Designing a minibinder against CbiX

The target is the cobalamin biosynthesis protein CbiX from unclassified Betaproteobacteria.

Target sequence: MKRGLIVLGHGSRDPLWADTLKALRERLHIALPGTEVEPAYLEFLKPTLAQCADALWQRGCRDIAVLPVFVAEGVHLRQKLPQLVERARSGREGLAMQLLPAMGDLPEVQEGVVRFVQGRLAR

Starting binder sequence: DEELEEEIEFYKEQLELAMSLLDFVMSDPNSDPEQKRELIFIIGVMMQQTILVIIYLEEERNQ

The two are predicted to dock like this:
Amino acid sequence: MKRGLIVLGHGSRDPLWADTLKALRERLHIALPGTEVEPAYLEFLKPTLAQCADALWQRGCRDIAVLPVFVAEGVHLRQKLPQLVERARSGREGLAMQLLPAMGDLPEVQEGVVRFVQGRLAR
Amino acid sequence: DEELEEEIEFYKEQLELAMSLLDFVMSDPNSDPEQKRELIFIIGVMMQQTILVIIYLEEERNQ
């Protein structure tokens, strides 16, 4: 089964703000051979989360992880994102979806920062 | 409304912490250049998307 990864950002009315997810998507695509990596947006830009999940499902992905690209999640996003993921999964036979913590809340990201600071101060 | 204001303040506080970390990483002349670039990229991407959330919520507040 193919694995999918959705990098989820907010979106903007200003198209100049879209380039950062493209760069992140490209780096992940290179680092994760065999994983289909695509961006999705909460507002203003396409694809939406559901549209992105549908496209990946049609390409044969049956396990899709969703990575919210934020420093943290406020109350609204913490309530909204699980509902959006379930709606994106619903009606697509055999599809499993997993909502990851926001990128800034990932223990691995936080540990990387700690190790960086520890290394600097140990010199 | 109070919940909207609290959420805007939450994101602004998180963004301020991320900016402080970015300044710390950028100001270190002795760190491994590859590791430094990776952290700057990661922090920057998260900050950009969080800024877009703040802008959206402020527009909602001003309705």

All structures here are models, so every effect on binding is a prediction and not a measurement.

The first variant, M46F, gives a large predicted loss against the starting binder. In the binder's second helix, M46 lies against target F70, V71, M103 and G104. With phenylalanine there, the binder cannot be placed reliably. Flexible methionine probably fits a space that a rigid ring cannot. The starting binder remains the parent sequence, the one on which new variants are built and against which they are judged.

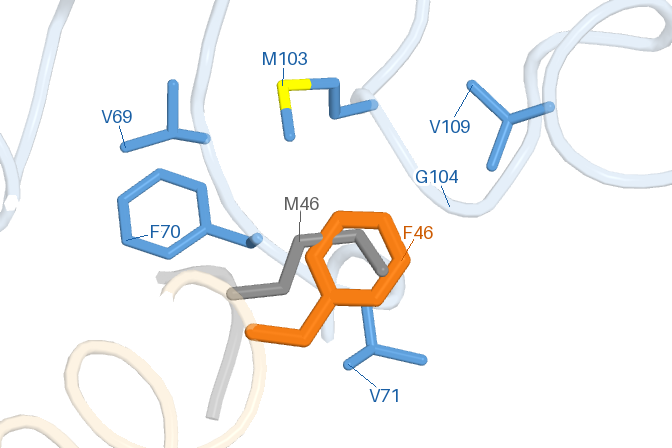
M46F beside target F70, V71, M103 and G104, with the old side chain gray, the new one orange and target residues blue. Dashes in these pictures mark polar contacts in a single prediction; only those that persist from model to model count as bonds in the text.

R37E comes out ahead in the prediction. R37, in the second helix, has no steady partner, whereas glutamate forms a salt bridge with target R27. Placing a negative charge near this arginine is the likely benefit. Elsewhere, binder D28 gains a salt bridge to target R123, and binder E59 loses one to target R13. R37E enters the parent sequence.

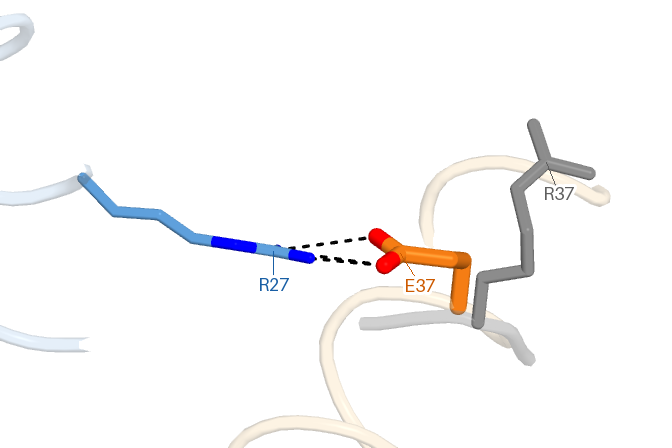
R37E beside target R27.

E7D with Q35L is predicted to bind more tightly. In the first helix, E7 rests against target G74 and H76, while the shorter aspartate lies against G74 and V75 and hydrogen bonds to the backbone of V75 and H76. In the second helix, L35 keeps glutamine's contact with target F116, a natural partner for leucine, and adds R115. Binder E3 now meets target V75, and the E59 salt bridge returns. Either substitution could be responsible, and both are carried forward.

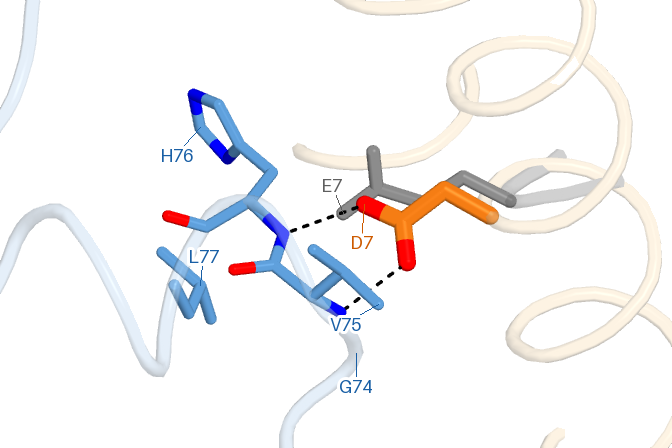
E7D with target G74, V75, H76 and L77.

D1S with E6R leaves predicted binding essentially unchanged. These positions, at the binder's amino terminus and in its first helix, make no lasting target contact before or after, which may explain the indifference. Neither substitution is kept.

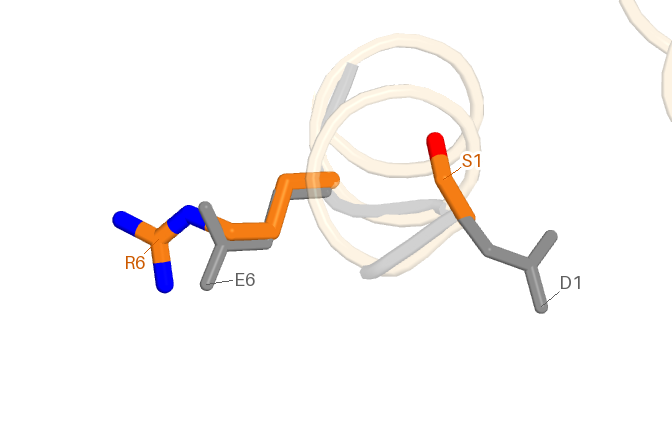
D1S and E6R, with no target residue near enough to be drawn.

L52N is computed to be roughly neutral. The second-helix leucine touches target H10, G11, S12 and W17, and asparagine retains only H10 and G11. The full reach of leucine thus seems dispensable, though the parent sequence keeps it.

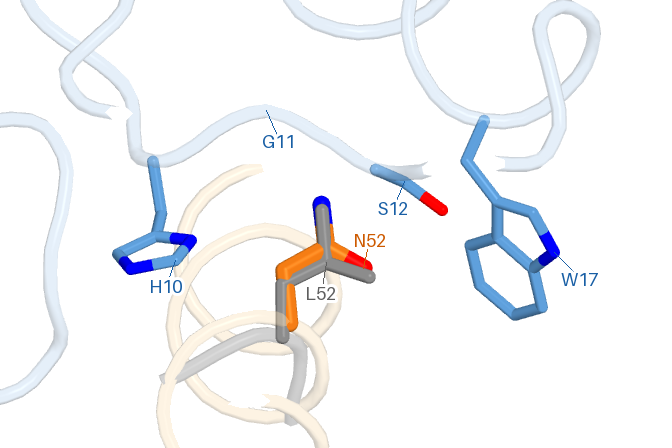
L52N near target H10, G11, S12 and W17.

F41Q with L52V falls far behind in the prediction and is discarded. In the parent sequence, these second-helix residues cover separate patches, F41 at target A23, L24 and R27, and L52 around target H10 and W17. The variant has no dependable modelled placement. Since position 52 tolerates asparagine, losing the aromatic ring is a plausible cause, but valine is a poor helix former and may contribute.

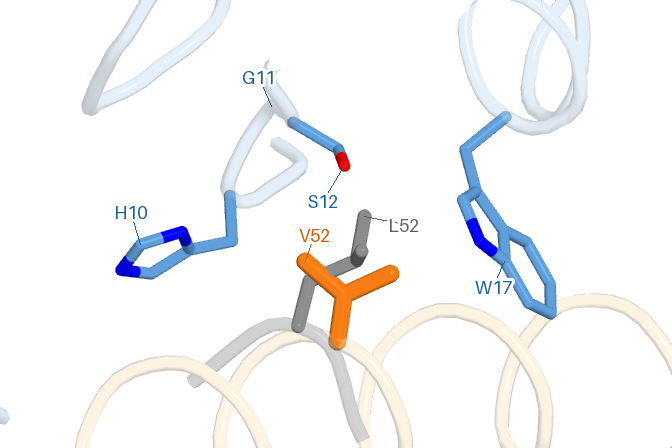
L52V near target H10, G11, S12 and W17.

With E3K and Y56G, the modelled interface deteriorates. In the first helix, K3 keeps the contact with target V75 and adds a hydrogen bond to Q79. In the second, Y56 lies against target H10, E43 and F44 and hydrogen bonds to E43, whereas glycine only grazes H10. Binder Q49 also loses target G9. Removing the tyrosine probably outweighs anything the lysine offers, and the pair is dropped.

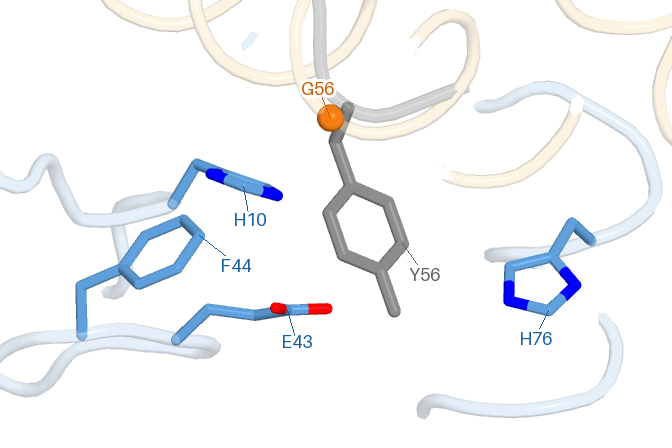
Y56G with target H10, E43, F44 and H76.

A18L is computed to be strongly unfavorable. The first-helix alanine just brushes target V71, and leucine makes fuller contact. New contacts appear at binder N30, V45 and Q48, but binder Y11, Q14 and I42 lose target E73, A72 and M103, respectively. The larger side chain may act as a wedge that shifts both helices. Alanine stays.

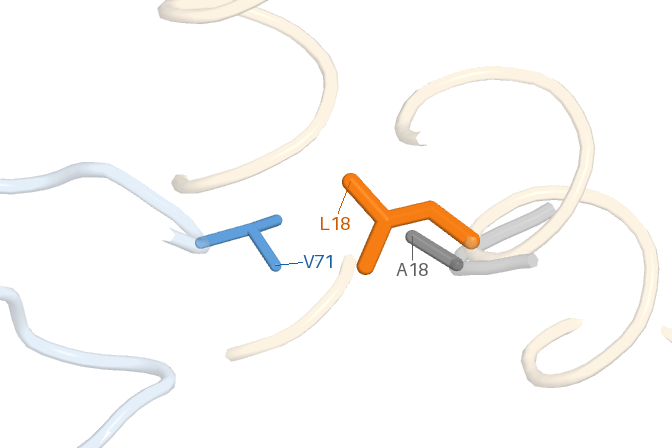
A18L beside target V71.

S31P makes little predicted difference and is not adopted. In the loop between the binder's helices, serine and proline both touch target F116. Binder I42 gains target V109, while binder E3 loses V75. The loop apparently accommodates proline's restricted backbone.

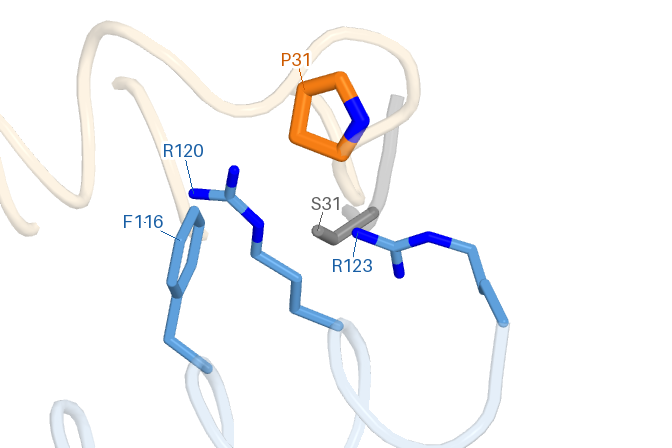
S31P near target F116, R120 and R123.

D28G with Q49N comes out about level in the prediction. Loop residue D28 contacts target F116 and forms a salt bridge with R120. Glycine scarcely reaches R120, although binder P29 now leans on it. In the second helix, N49 keeps glutamine's contact with target F70 and its hydrogen bond to the H10 backbone, but gives up target G9, T20, L21 and V69. Either the lost contacts matter little or the substitutions offset each other. The parent sequence stands.

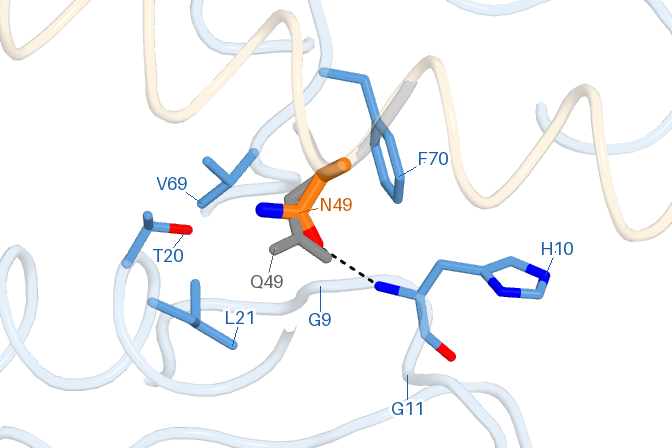
Q49N among target G9, H10, T20, L21, V69 and F70.

D28W with S31M is predicted to bind much more weakly. Both loop positions still touch target F116, and W28 touches R120 without aspartate's salt bridge. Binder L21 loses target V113, binder L35 loses F116, and the backbone of binder F24 loses a hydrogen bond to R120. Because the previous variant manages without the salt bridge, added bulk is the likelier problem. Neither substitution is retained.

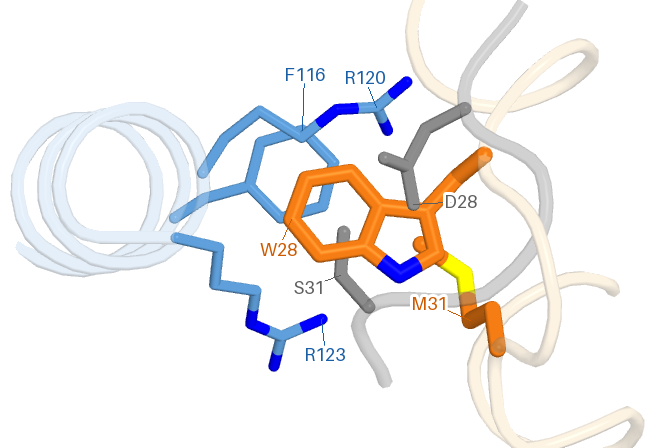
D28W and S31M with target F116, R120 and R123.

Q48Y with L52G produces a large predicted loss. Tyrosine extends position 48 from target W17 to L16 and T20 as well, and binder Q49 gains a hydrogen bond to the W17 backbone. Glycine, however, leaves only faint contact with target H10 and G11. It may loosen the second helix, or the tyrosine may crowd the site. The pair is set aside without settling which.

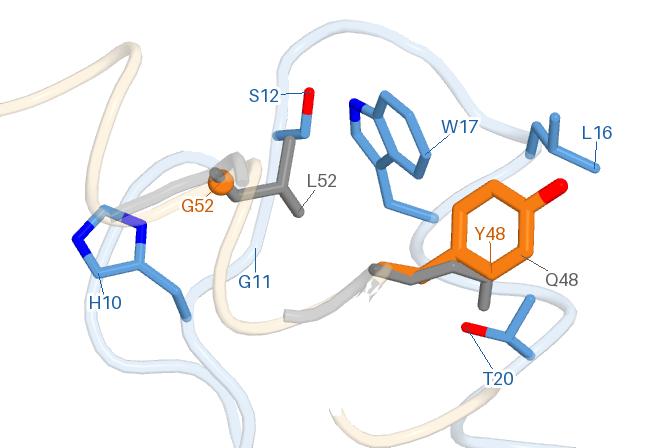
Q48Y and L52G with target H10, G11, L16, W17 and T20.

For L21I with L57I, predicted binding holds steady. In the first helix, isoleucine meets target V113 just as leucine does, and position 57 in the second helix has no consistent target contact either way. These conservative substitutions are not carried forward.

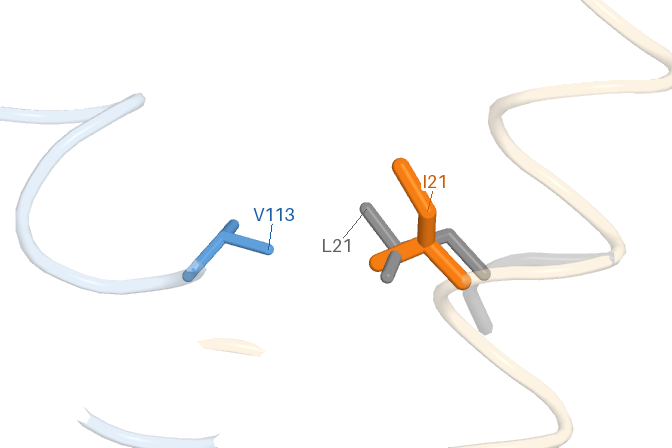
L21I beside target V113.

S31L with M46D is computed to be highly unfavorable. In the parent sequence, S31 touches target F116 and M46 sits among F70, V71, M103 and G104, but the variant's position on the target is uncertain. Burying a charge in that nonpolar patch should be costly, although a contribution from the loop leucine cannot be excluded. Both are dropped.

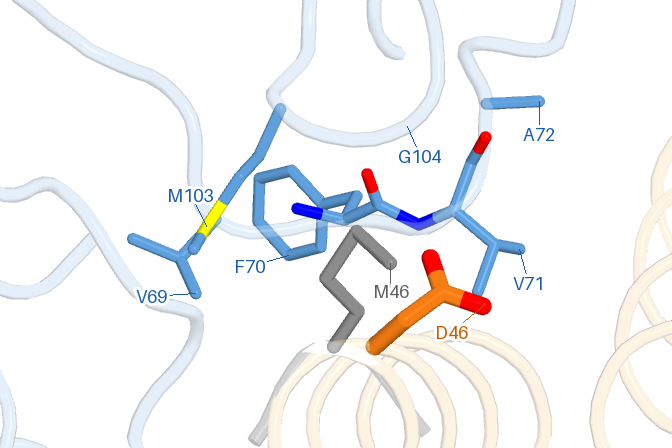
M46D laid onto the parent sequence's pose, near target F70, V71, M103 and G104.

With D7H and V45W, the modelled interface deteriorates sharply. D7 normally hydrogen bonds to the backbone of target V75 and H76, and second-helix V45 rests against target V69. No trustworthy arrangement emerges for the variant, which is rejected. Histidine may fail to replace aspartate's hydrogen bonds, tryptophan may be too large, or both.

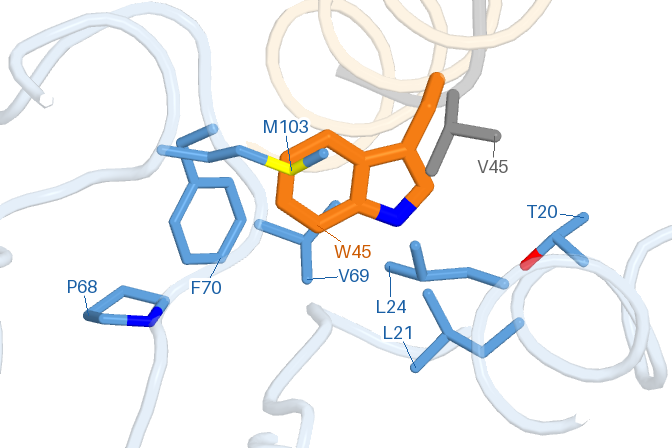
V45W laid onto the parent sequence's pose, near target T20, L21, L24 and V69.

D28S with M47S brings a predicted gain. S28 stays against target F116 and R120 without the salt bridge, while second-helix position 47 only skims target V71 before and after. Binder I42 gains target V109 and binder M46 gains V69, although binder F24 loses its backbone hydrogen bond to R120. Smaller side chains may let the second helix settle better, but the direct contacts do not explain the gain. Both substitutions join the parent sequence.

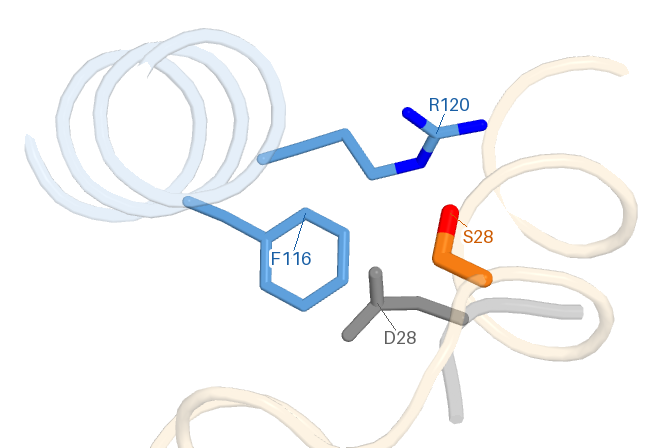
D28S beside target F116 and R120.

V25Y with M46V comes out far behind in the prediction and is not kept. In the parent sequence, first-helix V25 touches target F116, and M46 spans V69, F70, V71, M103 and G104. The variant yields no convincing binding geometry. Short, branched valine may fail to fill methionine's space, and tyrosine may crowd F116.

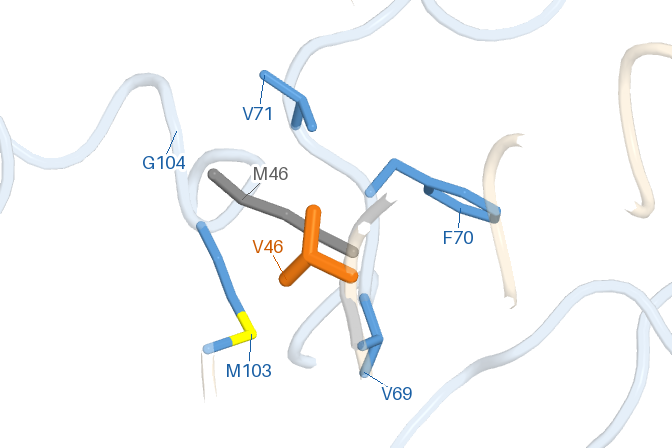
M46V among target V69, F70, V71, M103 and G104.

The best design overall carries E7D, D28S, Q35L, R37E and M47S, and is predicted to bind much more tightly than the starting binder.

Final binder sequence: DEELEEDIEFYKEQLELAMSLLDFVMSSPNSDPELKEELIFIIGVMSQQTILVIIYLEEERNQ

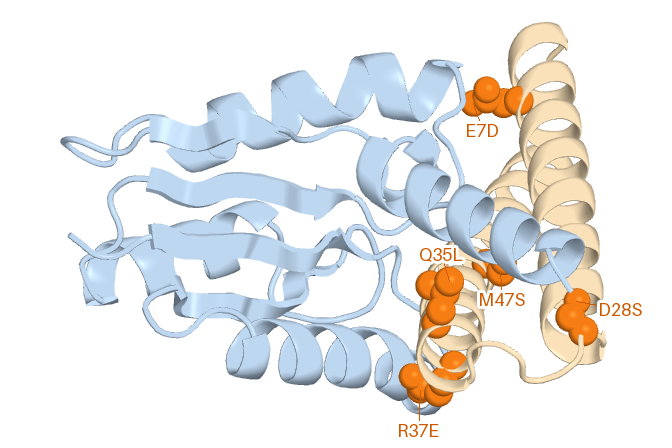
The final complex, with the target pale blue, the binder pale orange and side chains that differ from the start as orange spheres.

Against CbiX, the predictions favor a closely fitted nonpolar center, with flexible methionine at binder position 46 and small alanine at 18, both near target V71. Paired substitutions suggest, less directly, keeping a compact side chain at 45, an aromatic ring at 41 against target A23, L24 and R27, and tyrosine at 56 against target H10, E43 and F44.

Around that center, the predictions favor glutamate at 37 facing target R27. They also favor aspartate at 7 for the backbone of target V75 and H76 together with leucine at 35 against target F116, and serines at 28 and 47 as a pair. They argue against replacing M46 or enlarging A18 and, more tentatively, against bulky loop residues at 28 and 31 or glycine at 52 and 56.